# Designing a nanobody against a DUF1843 domain-containing protein

The target is a DUF1843 domain-containing protein from a Hyphomicrobiales bacterium: MPRAFDPETVKIIALAYDSAWHEIEAASAKPMSPAQRTKASAELTKHLLAAVEGGERDPDKLRLIALESMKTK

The starting nanobody, numbered sequentially along its chain, is: QVQLQESGGGSVQAGGSLKLSCAASGRVSGIRGMGWFRQAPGQDREFVATIFSPGMILYADSVKGRFTISRDNAKNTGYLQMNSLKPEDTAVYYCAAIVTLDGNPSNLEIYWGQGTQVTVSS

Structure prediction before any mutation:
Amino acid sequence: MPRAFDPETVKIIALAYDSAWHEIEAASAKPMSPAQRTKASAELTKHLLAAVEGGERDPDKLRLIALESMKTK
Amino acid sequence: QVQLQESGGGSVQAGGSLKLSCAASGRVSGIRGMGWFRQAPGQDREFVATIFSPGMILYADSVKGRFTISRDNAKNTGYLQMNSLKPEDTAVYYCAAIVTLDGNPSNLEIYWGQGTQVTVSS
């Protein structure tokens, strides 16, 4: 089934990404390198998309799901 | 308010390339991301791509590998490089800006351009 993001879903993903990214940066003991930031951003995006495809649309729940997935690798 | 002006649309044969631009003006300081949607006659507006600070990039499956979204923050301009175009890419392409309202990261709004036509003939 092809992904169909309406504008509201794009906003929800953006909200979740922004809040999750802020937490990742705040938890870092030292600033991430550009390569580390790129990898972390891609991984976060992947987990957010998986949760959205699973039907989740609450930005706070999306943030929590994605952050937990980042912990387990 | 944010005003968006698309450019770069036109007609091209299948396999060709086009580059769309979207210049933002007005209250541009709150722009967190830019994106593209498209609409063919008789269909709903369809997601194409978005780029959101500091590094989230999303593509629709139908364009992945063929289209590249980018932006120039200094010019408040977004771009969509479209390669290997197919007749099914024919649509009006709308630029979108994702903007934080009132400095509140939890308060996002989408502003739209008026659209630019892309026509791909076989």
């Amino acid at each position: 089934m092809p992904r169909a993001f309406d504008p509201e879903t794009v906003k929800i993903i953006a909200l979740a990404y922004d809040s999750a990214w802020h937490e990742i940066e705040a938890a870092s003991a030292k600033p991430m390198s550009p390569a580390q930031r790129t990898k972390a951003s891609a991984e976060l995006t992947k987990h957010l998309l998986a949760a959205v495809e699973g039907g989740e649309r609450d930005p706070d729940k999306l943030r929590l799901i994605a952050l937990e997935s980042m912990k387990t690798k | 308010q944010v005003q968006l002006q698309e450019s770069g649309g036109g007609s091209v044969q299948a396999g060709g390339s086009l580059k769309l631009s979207c210049a933002a003006s007005g209250r541009v300081s709150g722009i967190r991301g830019m994106g593209w949607f498209r609409q063919a006659p008789g269909q709903d507006r369809e997601f194409v791509a978005t780029i959101f600070s500091p590094g989230m990039i999303l593509y629709a499956d139908s364009v992945k590998g063929r289209f590249t979204i980018s932006r120039d923050n200094a010019k408040n301009t977004g771009y969509l490089q479209m390669n290997s175009l197919k007749p099914e890419d024919t649509a009006v392409y709308y630029c979108a800006a994702i903007v934080t309202l009132d400095g509140n990261p939890s308060n996002l709004e989408i502003y739209w351009g008026q659209g630019t036509q892309v026509t791909v003939s076989s």

All structures and binding effects here are computed predictions, not measurements.

## CDR2 and its partners in the other loops

Problem: With the starting nanobody as the reference, what does G55->Y in CDR2 do?

Solution: Predicted affinity falls. The tyrosine reaches target T38 and S41, trading glycine's backbone hydrogen bond to Y17 for one to S41. Binder F52 and P54 also lose touch with Y17, which may outweigh the new contacts.

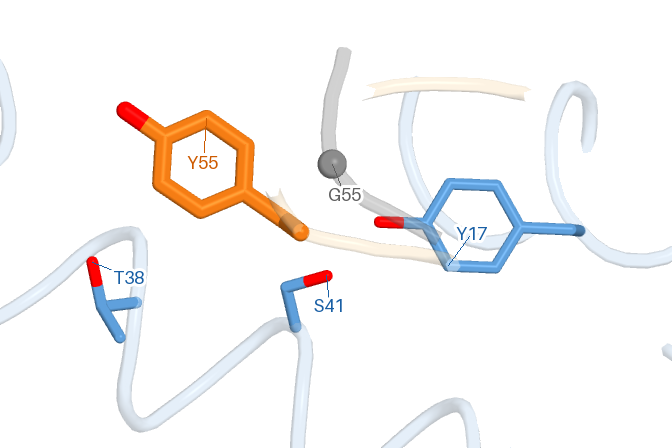
G55->Y near target Y17, T38 and S41, with the old side chain gray, the new one orange and target residues blue. The close-ups each come from a single predicted structure, whose polar contacts are dashed; the text goes by what most predictions agree on, which may be fewer bonds.

Problem: How does L58->Y, also in CDR2, compare?

Solution: The modelled interaction gets much weaker. The leucine rests against target I13 and L49, whereas the tyrosine variant cannot be placed reliably. A larger ring with a polar tip may fit this hydrophobic spot poorly.

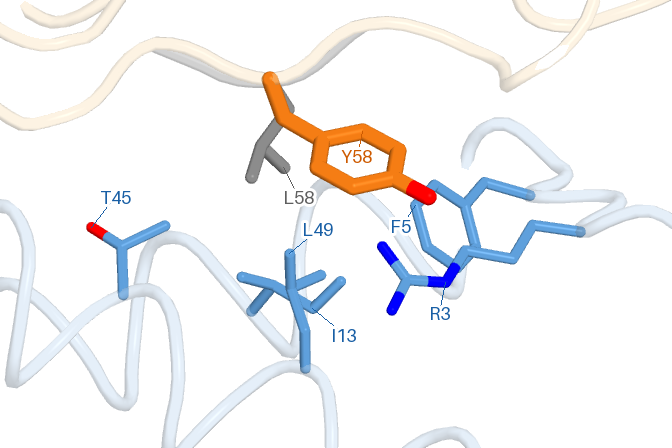
L58->Y laid onto the earlier pose, with target R3, F5, I13, T45 and L49.

Problem: What follows from R32->N in CDR1 with P54->Q in CDR2?

Solution: The pair is expected to reduce affinity. The short, neutral asparagine hardly reaches target D18, the arginine's salt-bridge partner. The glutamine keeps proline's contact with target Y17 but not W21, and binder F52 and G55 lose their hold on Y17. Either substitution could be responsible.

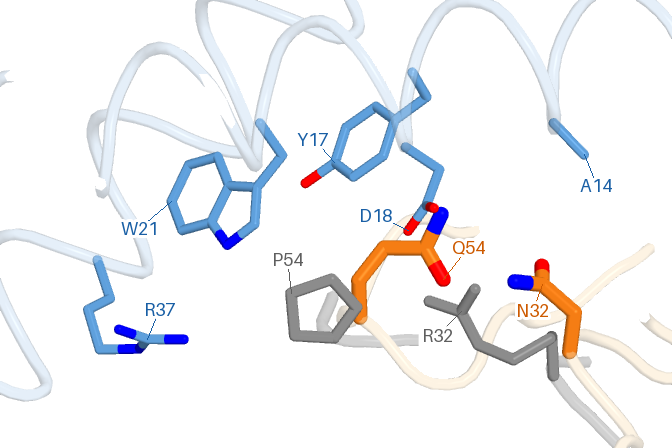
R32->N and P54->Q with target A14, Y17, D18, W21 and R37.

Problem: And M56->F in CDR2 with D102->E in CDR3?

Solution: Predicted affinity rises, and this variant becomes the reference. The phenylalanine keeps methionine's contacts with target I13, Y17 and T45, adding A14 and a backbone hydrogen bond to S41. Position 102 has no lasting target contact before or after. A ring filling this largely nonpolar surface is the likelier explanation, though neither substitution is tested alone.

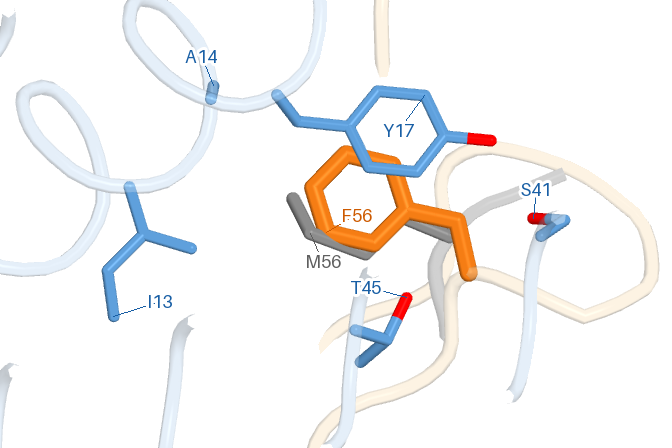
M56->F with target I13, A14, Y17, S41 and T45.

Problem: What does R32->I with G55->Y do to the new reference?

Solution: The modelled interaction gets weaker. The isoleucine gives up the salt bridge to target D18 and only grazes A14. The tyrosine meets target R37 and T38, and the backbone hydrogen bond at position 55 moves from T45 to S41. Binder F56 loses its own bond to S41 and its contact with A14.

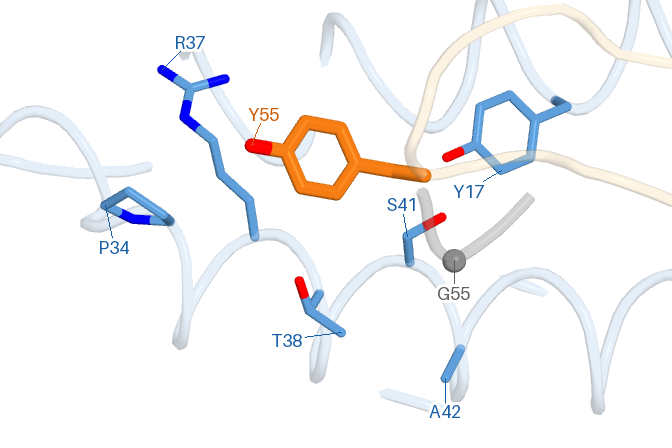
G55->Y with target Y17, P34, R37, T38, S41 and A42.

Problem: Suppose G55->Y comes with S53->N, both in CDR2?

Solution: Again, predicted affinity falls. Position 53 touches the target only lightly with either side chain. Y55 lies against target R37 and T38 and bonds to S41, which binder F56 again lets go. Binder K64 also approaches target R3, a possible repulsion between positive charges.

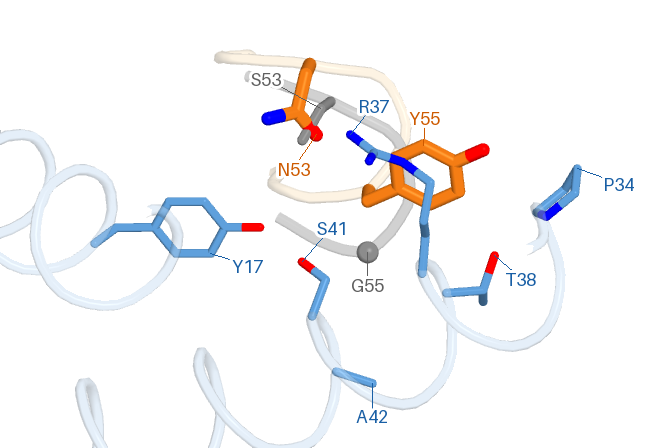
S53->N and G55->Y with target Y17, P34, R37, T38, S41 and A42.

Problem: Suppose instead it comes with L108->G in CDR3?

Solution: This combination is expected to enhance affinity and becomes the reference. Y55 contacts target R37, T38 and S41. The glycine keeps the backbone hydrogen bond to target K11 but sheds leucine's packing against K11 and L15. The pose shifts, bringing binder F37 and T50 onto target V10, and binder F52 onto I13. Removing the leucine may let the nanobody settle in a way that suits Y55, but the credit belongs to the pair.

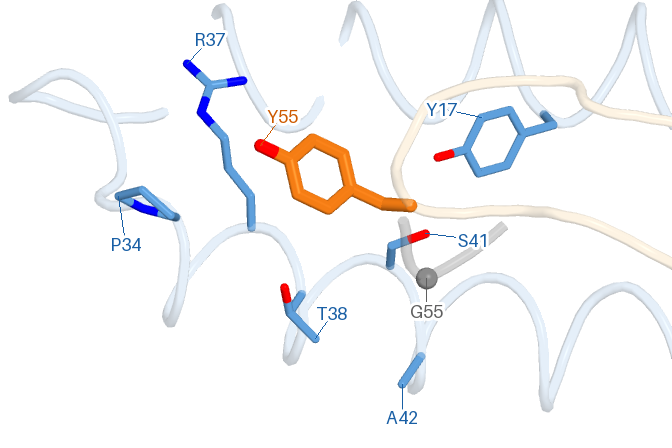
G55->Y with target Y17, P34, R37, T38, S41 and A42.

## The CDR2 aromatics and flanking contacts

Problem: The reference now carries Y55, F56, E102 and G108. What does F56->I do?

Solution: Predicted affinity falls sharply. The phenylalanine spans target I13, Y17, T45 and L49, while the isoleucine reaches only Y17 and W21. Binder S53 also loses its hydrogen bond to Y17. Being hydrophobic is apparently not enough here without the reach and shape.

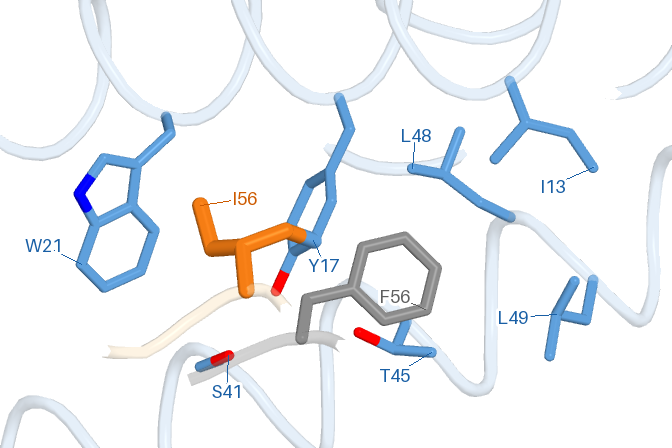
F56->I with target I13, Y17, W21, S41, T45, L48 and L49.

Problem: What about R32->K in CDR1 with F52->L in CDR2?

Solution: The variant has a weaker modelled interaction. The lysine preserves the salt bridge to target D18. The smaller leucine holds target I13, A14 and Y17 but misses V10, a plausible though unproven cause.

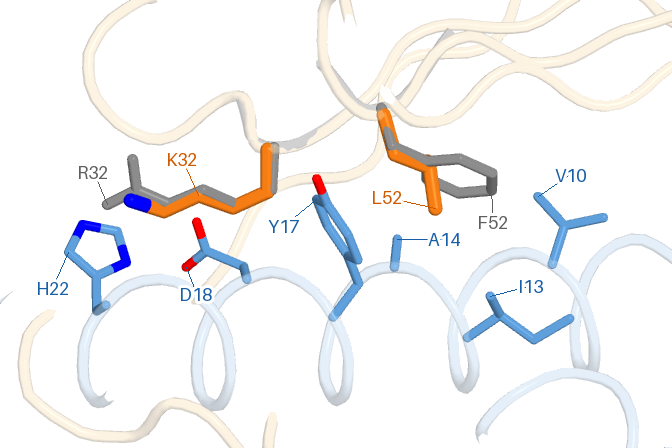
R32->K and F52->L with target V10, I13, A14, Y17, D18 and H22.

Problem: How do E109->R and I110->L in CDR3 fare?

Solution: Together they are expected to reduce affinity. Position 109 only brushes target K11 either way, and position 110 stays against P7 and K11. The contacts do not explain the loss, although a positive charge near K11 could be unfavorable.

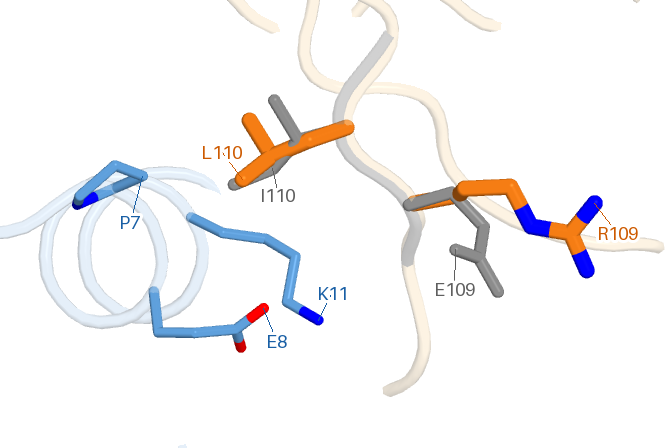
E109->R and I110->L with target P7, E8 and K11.

Problem: What happens with R32->H and F52->Y?

Solution: A large drop in predicted affinity follows. The histidine replaces the salt bridge to target D18 with a hydrogen bond, and the tyrosine bonds to the backbone of target V10 instead of packing against it. Binder Y55 and G108 lose their backbone bonds to S41 and K11, suggesting a disturbed fit across the interface.

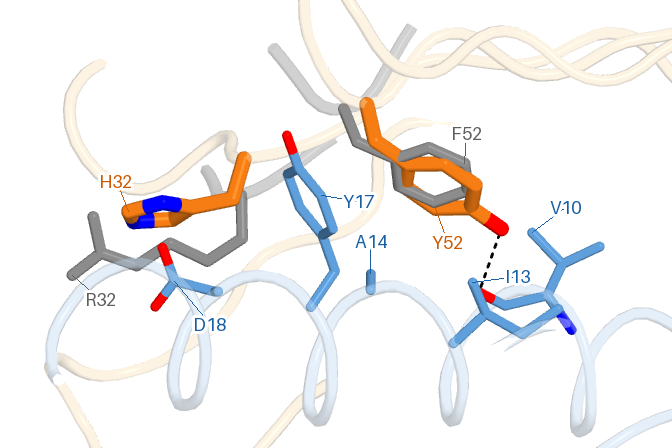
R32->H and F52->Y with target V10, I13, A14, Y17 and D18.

Problem: What does R32->M do alone?

Solution: Predicted affinity stays about level, and the reference is kept. The methionine cannot form the salt bridge but still lies against target D18 and adds L15. Nonpolar contact seems able to compensate for the charge.

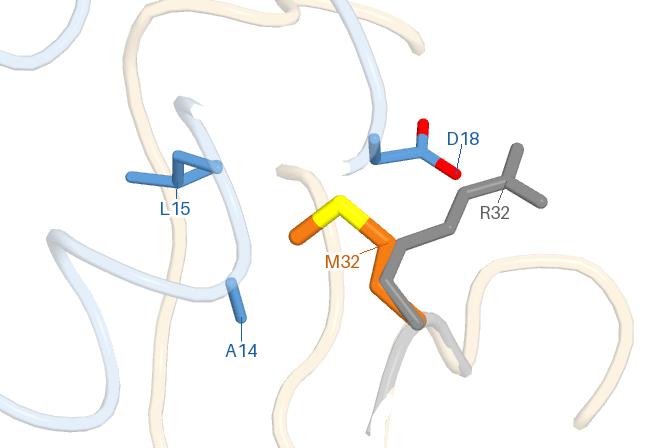
R32->M with target A14, L15 and D18.

Problem: F56->Y adds one hydroxyl group. What is its effect?

Solution: The modelled interaction gets weaker. The ring keeps target Y17 and gains A14 but leaves I13, T45 and L49, perhaps because the hydroxyl does not suit that surface. Framework residues F37 and F47 also lose target D6 and F5, respectively.

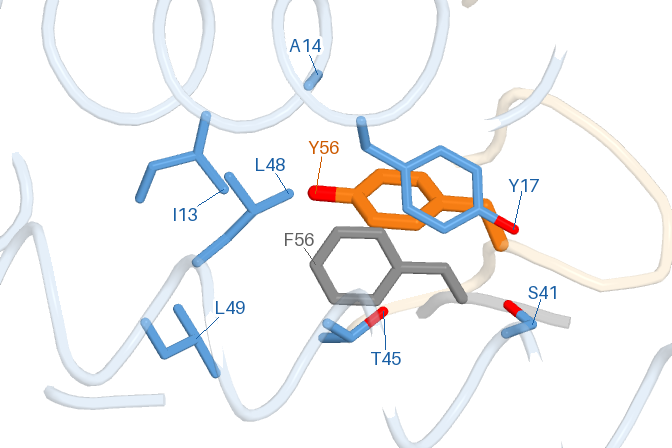
F56->Y with target I13, A14, Y17, S41, T45, L48 and L49.

Problem: And F56->A with I110->Y?

Solution: These are expected to reduce affinity greatly. The alanine retains only target Y17. The tyrosine keeps target P7 and K11 and adds a hydrogen bond to the P7 backbone. Losing the ring at 56 fits the other results there, although I110->Y may contribute.

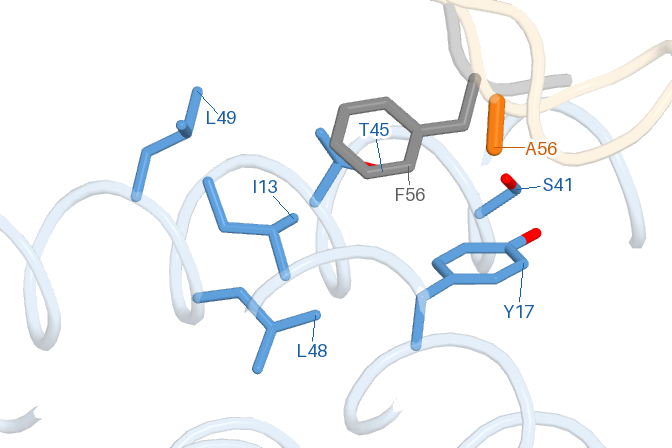
F56->A with target I13, Y17, S41, T45, L48 and L49.

Problem: What if two CDR2 rings grow, through F52->W and Y55->W?

Solution: Predicted affinity falls steeply. W55 keeps the tyrosine's contacts, but W52 leaves target V10, I13 and Y17 and lies over A14, L15 and D18. Binder S53 loses its bond to Y17, and the framework loses target F5 and D6. The larger ring may not fit at 52.

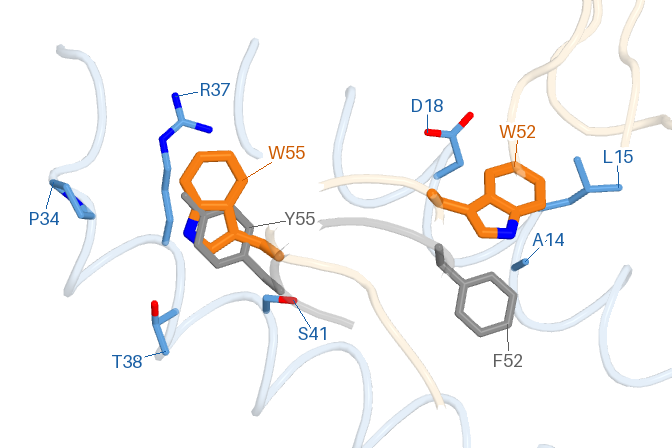
F52->W and Y55->W with target A14, L15, D18, P34, R37, T38 and S41.

Problem: What does R32->I do alone on this reference?

Solution: The modelled interaction gets stronger, and the substitution is kept. The isoleucine gives up the salt bridge but nestles against target A14, L15 and D18, where a compact hydrophobic group appears to fit well. In the earlier variant with G55->Y, it only skimmed A14, so its value may depend on the shifted pose.

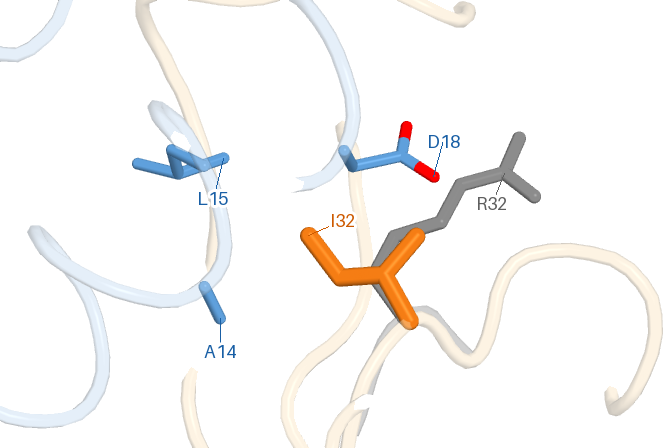
R32->I with target A14, L15 and D18.

## The whole interface

This last variant is the best overall, with a confidently modelled interface and far higher predicted affinity than the start. It carries R32->I, G55->Y, M56->F, D102->E and L108->G: QVQLQESGGGSVQAGGSLKLSCAASGRVSGIIGMGWFRQAPGQDREFVATIFSPYFILYADSVKGRFTISRDNAKNTGYLQMNSLKPEDTAVYYCAAIVTLEGNPSNGEIYWGQGTQVTVSS

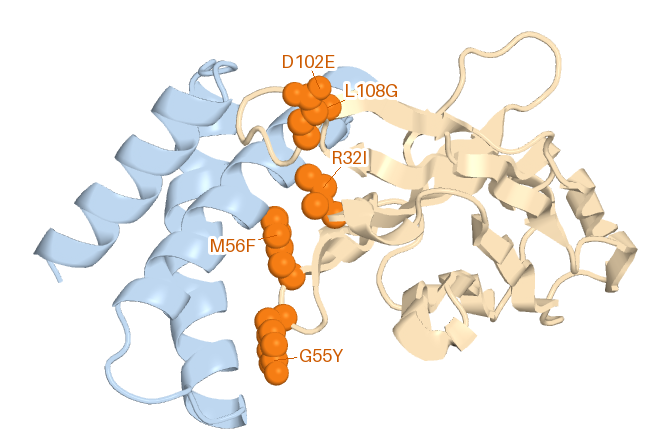
The final complex, with the target pale blue, the binder pale orange and side chains that differ from the start as orange spheres.

The predictions favor close-fitting hydrophobic side chains along the target helix that bears V10, I13, A14 and Y17. Phenylalanine suits binder position 52, over those residues, and position 56, which bridges to target T45 and L49. Leucine suits 58, beside target F5 and L49. In the final pose, isoleucine at 32 is preferred to a salt bridge with D18. Tyrosine at 55, against target R37, T38 and S41, is favored only in designs with glycine at 108.

Binder F37, F47, I110 and W112 cover the target's stretch from F5 to K11, while binder S53, S106 and G108 form hydrogen bonds to target Y17, D60 and K11, respectively.

The predictions argue against tyrosine at 58 and against a smaller or hydroxyl-bearing side chain at 56. Replacing F52 or I110 also looks unfavorable, though those substitutions appear only in pairs.